Redesigning a minibinder against cytochrome c

The target was cytochrome c from Burkholderiales.

Target sequence: MKKIATALLVAALLPLPLQAQETAENLVAGMRKAEMTYKELMTLMGKSIGMMQEGVLTHNREMVEQGANFIFTHPAPNHSPWAIMKPEDQAGFKQALVTYDKVLDENTKDILKATRSRDWMAATGALSQLQVSCVSCHAQWKDKAQKWPAPLR

Starting binder sequence: NEEDKEDLRLLKFFLKAAKNFPDESFVEIVARSFRKLFEKVVKTSKDPEIRSVMRQFIRYIKKNHPEIYKKYLGKKADEFLKQ

The predicted pose of the binder on its target:
């Protein structure tokens, strides 16, 4: 009578949602690579937020849309992003990358929706939420980043 | 065609970013990232809007950041502008 053992094997395989979960490796592998480091990418993302802020204040839809679209479709750096972390921090940072990629997607969709409607009050609110997301990740991880790859020549 | 849309968004961003934030160290990052995209797109896309944005970026860097132009864009960009 092997029905219990067979059911346990099937039940052990039923948590396949874990196989459907986006890993940091799969996330990065699916992105375009750029000739920039993670630090340089973060600099560009910070500048795109500044451009969106100017766009909201001046009612410039194109500036807001370009900044939001850059964050939504940003390229991957020329190295593993988690290489900036010590080995013991990499697993947690990988989880943060997956989580915040989804959060940033939601934030940028909200900004784009408000901007298409020319609803600048809603656009300001959505941009503030994006900034909260950036600061939240930085509060947890920014001071732990100690292994910065050199820029390519 | 979806690749063209993503490339256009990124090219437009690079142009706006360089114009809005003209400090030399930042523009160097932008120009290096543009170069990689430019080298691919010049071979693969005939989209007039994409080519127009690339031309605008190249002219802007040539005029405003000549040392960055020489380092990252140079001869291939000069040839593109003649077209």

All structures and binding effects here were computed, and only experiments could confirm them.

1. With K16F, the complex was predicted to be more tightly bound than with the starting binder. Lys16, in the binder's first helix, had rested against the target's Met51 and Gln66. Phenylalanine kept both and also reached Glu62 and Met63, probably because a broad, nonpolar ring suits methionines. Elsewhere, binder Glu6 and Arg9 gained contacts. This design became the baseline, the best so far.

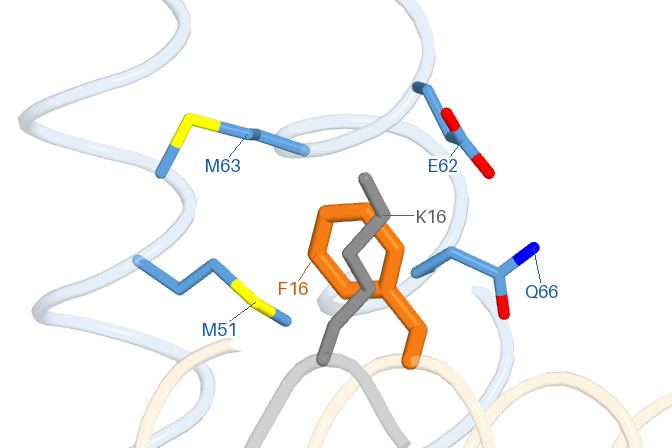
K16F beside target Met51, Glu62, Met63 and Gln66, with the old side chain gray, the new one orange and target residues blue. The close-ups each come from a single predicted structure, whose polar contacts are dashed; a bond that most other predictions lack is treated as absent in the text.

2. As far as predicted binding went, R9F was detrimental. Arg9, in the first helix, had lain against target Asn69 and Phe72 and hydrogen-bonded to Thr73. Phenylalanine, whose ring cannot donate such a bond, retained only Asn69, and binder Glu6 and Leu10 also lost touch with Thr73.

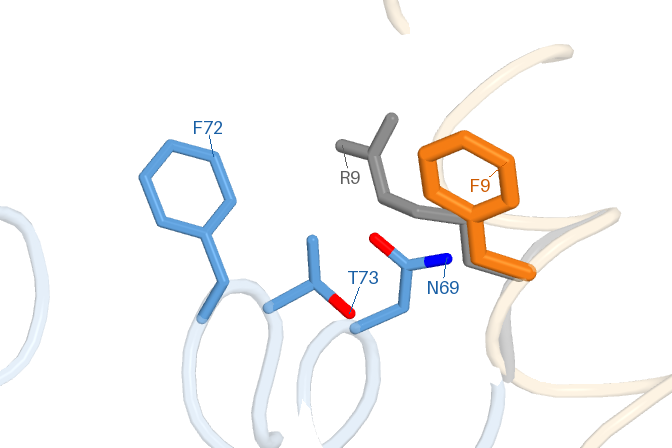
R9F with target Asn69, Phe72 and Thr73.

3. The binding prediction for R35Q was weaker than for the baseline. Arg35, in the binder's second helix, had formed a salt bridge with the target's Glu35, whereas neutral glutamine found no steady partner. The charge pair probably mattered, although binder Glu6 and Arg9 lost interactions too.

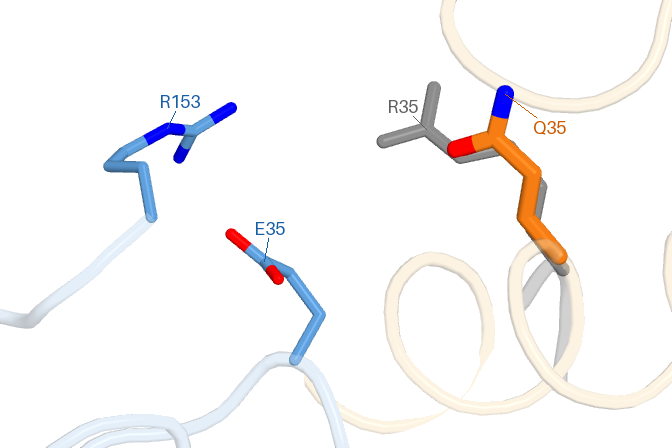
R35Q with target Glu35 and Arg153.

4. With I29V, the modelled complex seemed more loosely bound. Ile29, in the second helix, had leaned on target Glu40. The smaller valine kept that contact and added Met36, but binder Arg9 lost its hydrogen bond to Thr73 and binder Phe13 left Met51. Trimming this side chain may have changed how the helices sat.

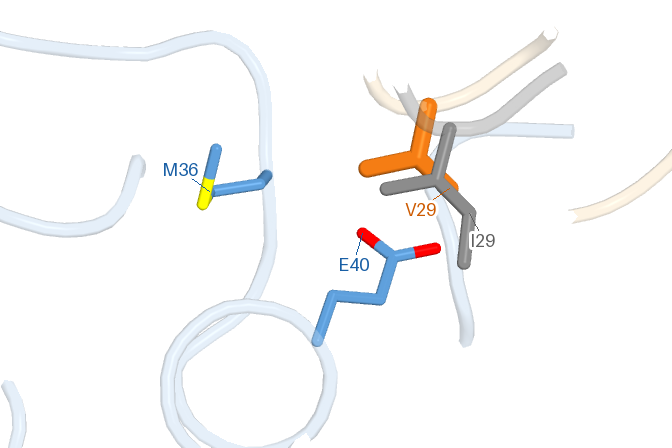
I29V with target Met36 and Glu40.

5. For predicted binding, I29F was strongly detrimental. The ring reached target Leu44 as well as Glu40, but binder Glu6 lost its salt bridge to target Arg32, and both Glu6 and Arg9 lost interactions with Thr73. With smaller and larger side chains both faring worse, the site appeared to need isoleucine's particular shape.

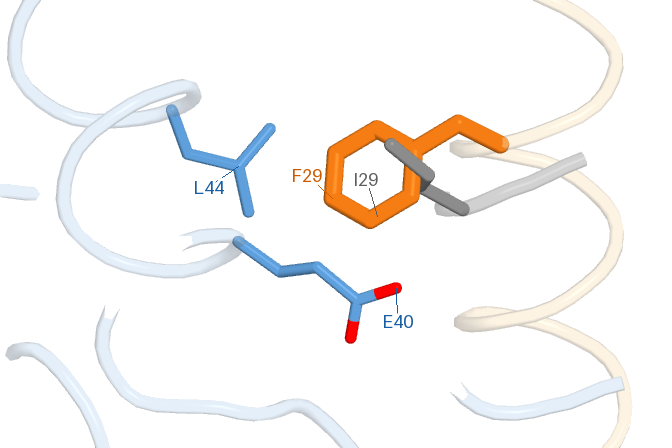
I29F with target Glu40 and Leu44.

6. E6K improved the binding prediction relative to the baseline. Glu6, in the first helix, had touched target Thr73 and formed a salt bridge with target Arg32. Lysine kept only Thr73, while binder Arg9, Lys36 and Leu37 gained contacts with target Thr73, Lys33 and Arg32, respectively. Those gains may have outweighed the lost charge pair. The new baseline carried K16F+E6K.

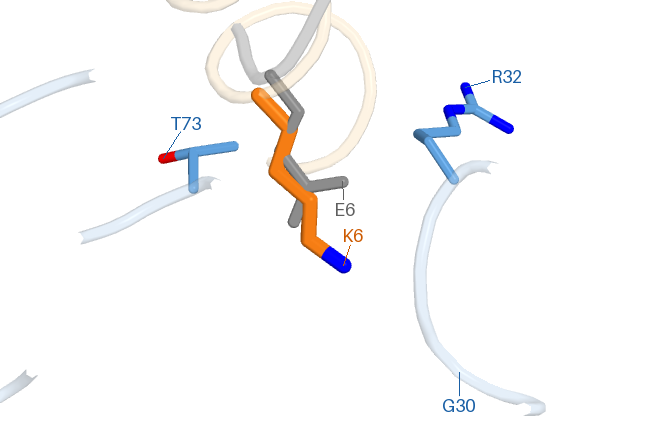
E6K with target Gly30, Arg32 and Thr73.

7. With L37Y, the complex was predicted to be more loosely bound. Tyrosine touched target Arg32, just as leucine had from this spot in the second helix. However, binder Leu10 came away from Arg32 and Thr73, and binder Lys36 from Lys33, suggesting that the bulkier ring disturbed the surrounding fit.

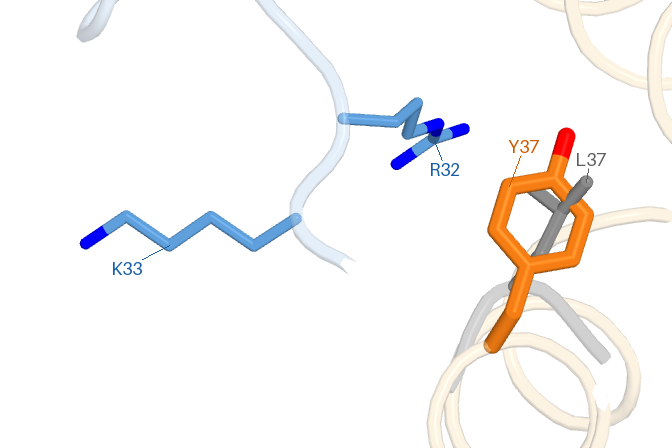
L37Y with target Arg32 and Lys33.

8. In terms of computed binding, R9Q was very harmful. Arginine had spanned target Asn69, Phe72 and Thr73, but glutamine met only Asn69, and binder Leu10 and Lys40 lost their packing against target Arg32. Although glutamine can form hydrogen bonds, it made none to Thr73, so polarity alone seemed insufficient without arginine's reach or charge.

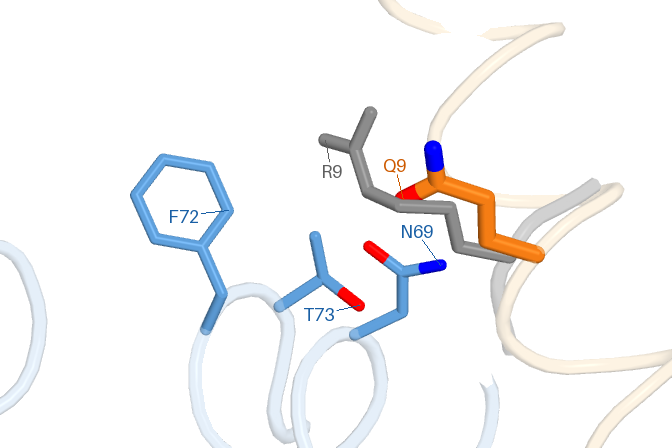
R9Q with target Asn69, Phe72 and Thr73.

9. The binding prediction for R32K fell below the baseline. The binder's own Arg32, in the second helix, had formed a salt bridge with target Glu40, touched Glu35 and Leu152, and hydrogen-bonded to the Glu35 backbone. Lysine preserved the salt bridge and the Glu35 packing but lost the rest. Arginine's broad guanidinium group probably supplied more than charge.

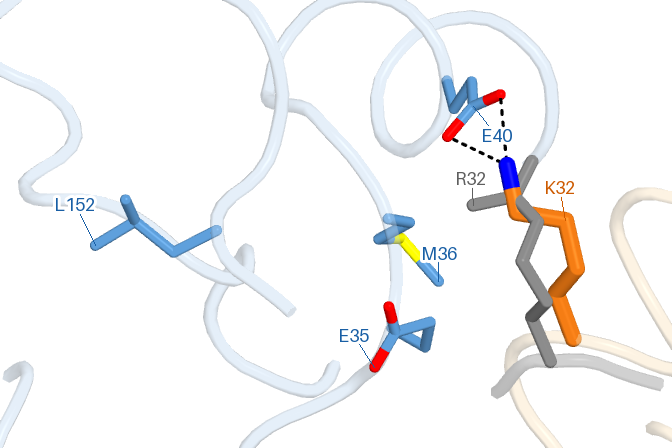
R32K with target Glu35, Met36, Glu40 and Leu152.

10. With F13L, the prediction for the complex was far poorer. Phe13, in the first helix, had nestled against target Met51 and Phe70, with a backbone hydrogen bond to Gln66. The leucine variant could not be placed reliably on the target, so its contacts were unknown. The aromatic ring may have been an anchor that the smaller leucine could not replace.

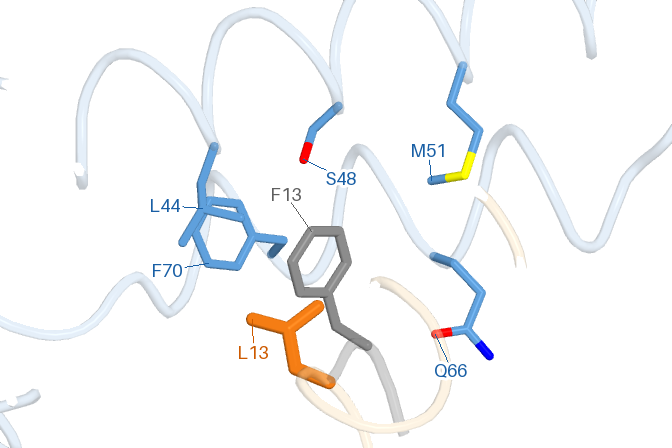
F13L with target Leu44, Ser48, Met51, Gln66 and Phe70.

11. As for expected binding, F21I was unfavorable. Phe21, in the loop between the binder's first and second helices, had covered target Lys47 and Met51. Isoleucine kept only Lys47, while binder Phe13 also lost Met51 and binder Arg9 lost packing on Phe72 and Thr73. A short, branched side chain seemed a poor substitute for a flat ring.

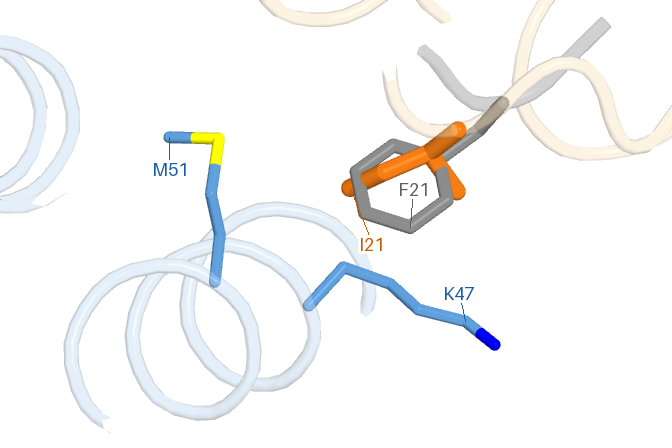
F21I with target Lys47 and Met51.

12. R9F, now tried on the baseline containing Lys6, weakened the binding prediction. This time the ring touched target Thr73 as well as Asn69, and binder Glu3 gained contact with target Arg32. Still missing were the Phe72 contact and the hydrogen bond to Thr73, losses common to every replacement of Arg9 and a likely reason for their results.

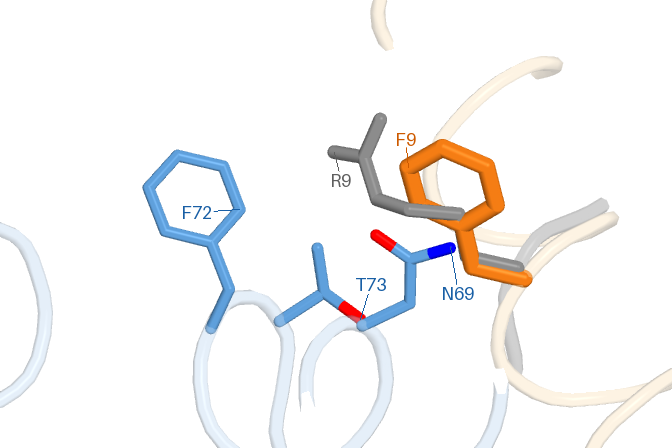
R9F with target Asn69, Phe72 and Thr73.

13. With I29K, the modelled complex seemed much more loosely bound. Lysine added a salt bridge to target Glu40, which isoleucine had merely touched, but the binder shifted position. Binder Arg9 left Asn69 and Phe72, and binder Lys6 moved from Thr73 to the like-charged target Arg32. The new charge pair apparently could not make up for the altered fit.

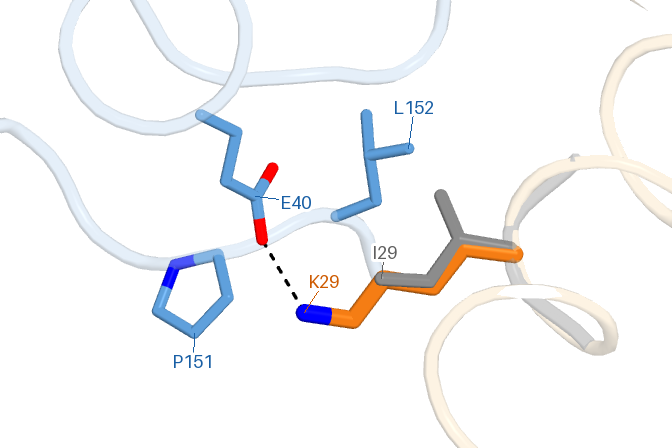
I29K with target Glu40, Pro151 and Leu152, the old binder overlaid on the new pose.

14. Where predicted binding was concerned, F16E was highly detrimental. Glutamate kept target Met51 and Gln66 but gave up Glu62 and Met63, and binder Arg9 lost its hydrogen bond to Thr73. Small gains elsewhere did not compensate. Like the original lysine, glutamate probably covered the methionines poorly, and target Glu62 may also have repelled it.

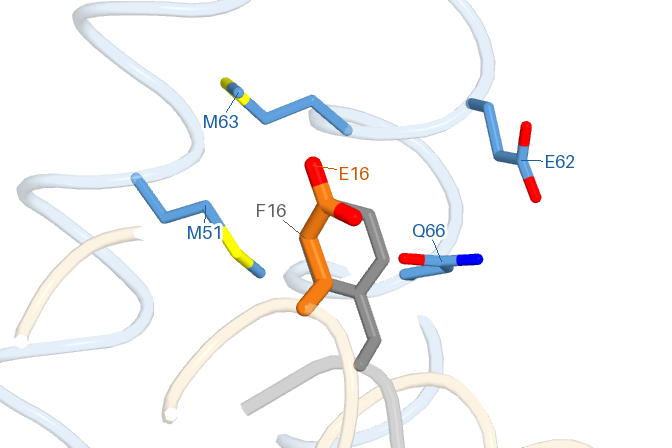
F16E with target Met51, Glu62, Met63 and Gln66.

15. The binding prediction for N20K was stronger than for the baseline. Asn20, at the end of the first helix, had lacked a steady partner on the target. The longer, positive lysine formed a salt bridge with target Glu54, and the gain probably came from adding this pair without sacrificing existing contacts. The baseline now carried K16F+E6K+N20K.

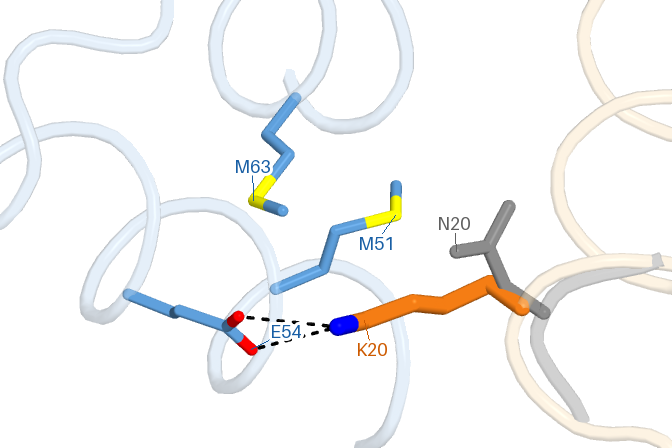
N20K with target Met51, Glu54 and Met63.

16. With F21Y, the complex was predicted to be about as tightly bound as before. Tyrosine kept target Lys47 and lost Met51, while binder Lys20 gained Met51 and Met63 and binder Ile29 gained Leu44. Isoleucine at position 21 had also lost Met51 but fared worse, so keeping a ring, or these offsetting contacts, may have made the difference. The baseline kept Phe21.

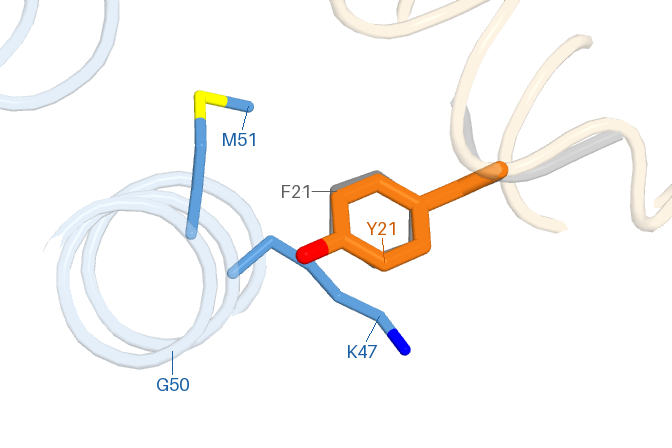
F21Y with target Lys47, Gly50 and Met51.

The best design overall was K16F+E6K+N20K, with a confidently modelled interface and far better predicted binding than the starting binder.

Final binder sequence: NEEDKKDLRLLKFFLFAAKKFPDESFVEIVARSFRKLFEKVVKTSKDPEIRSVMRQFIRYIKKNHPEIYKKYLGKKADEFLKQ

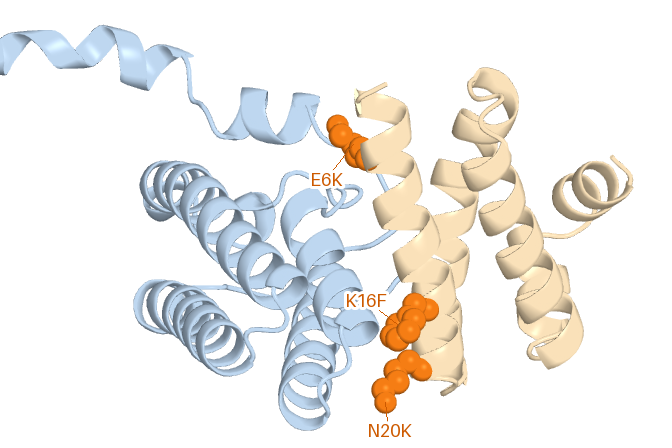
The whole final complex, with the target pale blue, the binder pale orange and the side chains that differ from the start as orange spheres.

For this target, the predictions favored aromatic side chains around its Met51: phenylalanine at binder positions 13 and 16, and phenylalanine or tyrosine at 21. Binder Leu10 and Phe26 extended the nonpolar contact to target Phe70 and Leu44, respectively, though neither was varied.

Around that core, they favored long, positive side chains on the binder: Arg9 at target Thr73, Lys20 at Glu54, Arg32 at Glu40 and the Glu35 backbone, and Arg35 at Glu35. They also preferred lysine to glutamate at binder position 6, which in the final model touched target Thr73 and hydrogen-bonded to the Gly30 backbone. Isoleucine at binder position 29 and leucine at 37 outperformed the alternatives tried.

The predictions argued against trading the binder's rings for aliphatic or charged side chains, replacing its interface arginines, adding bulk at 29 or 37, and shrinking or charging position 29. A new contact generally paid off only when the rest of the interface stayed in place.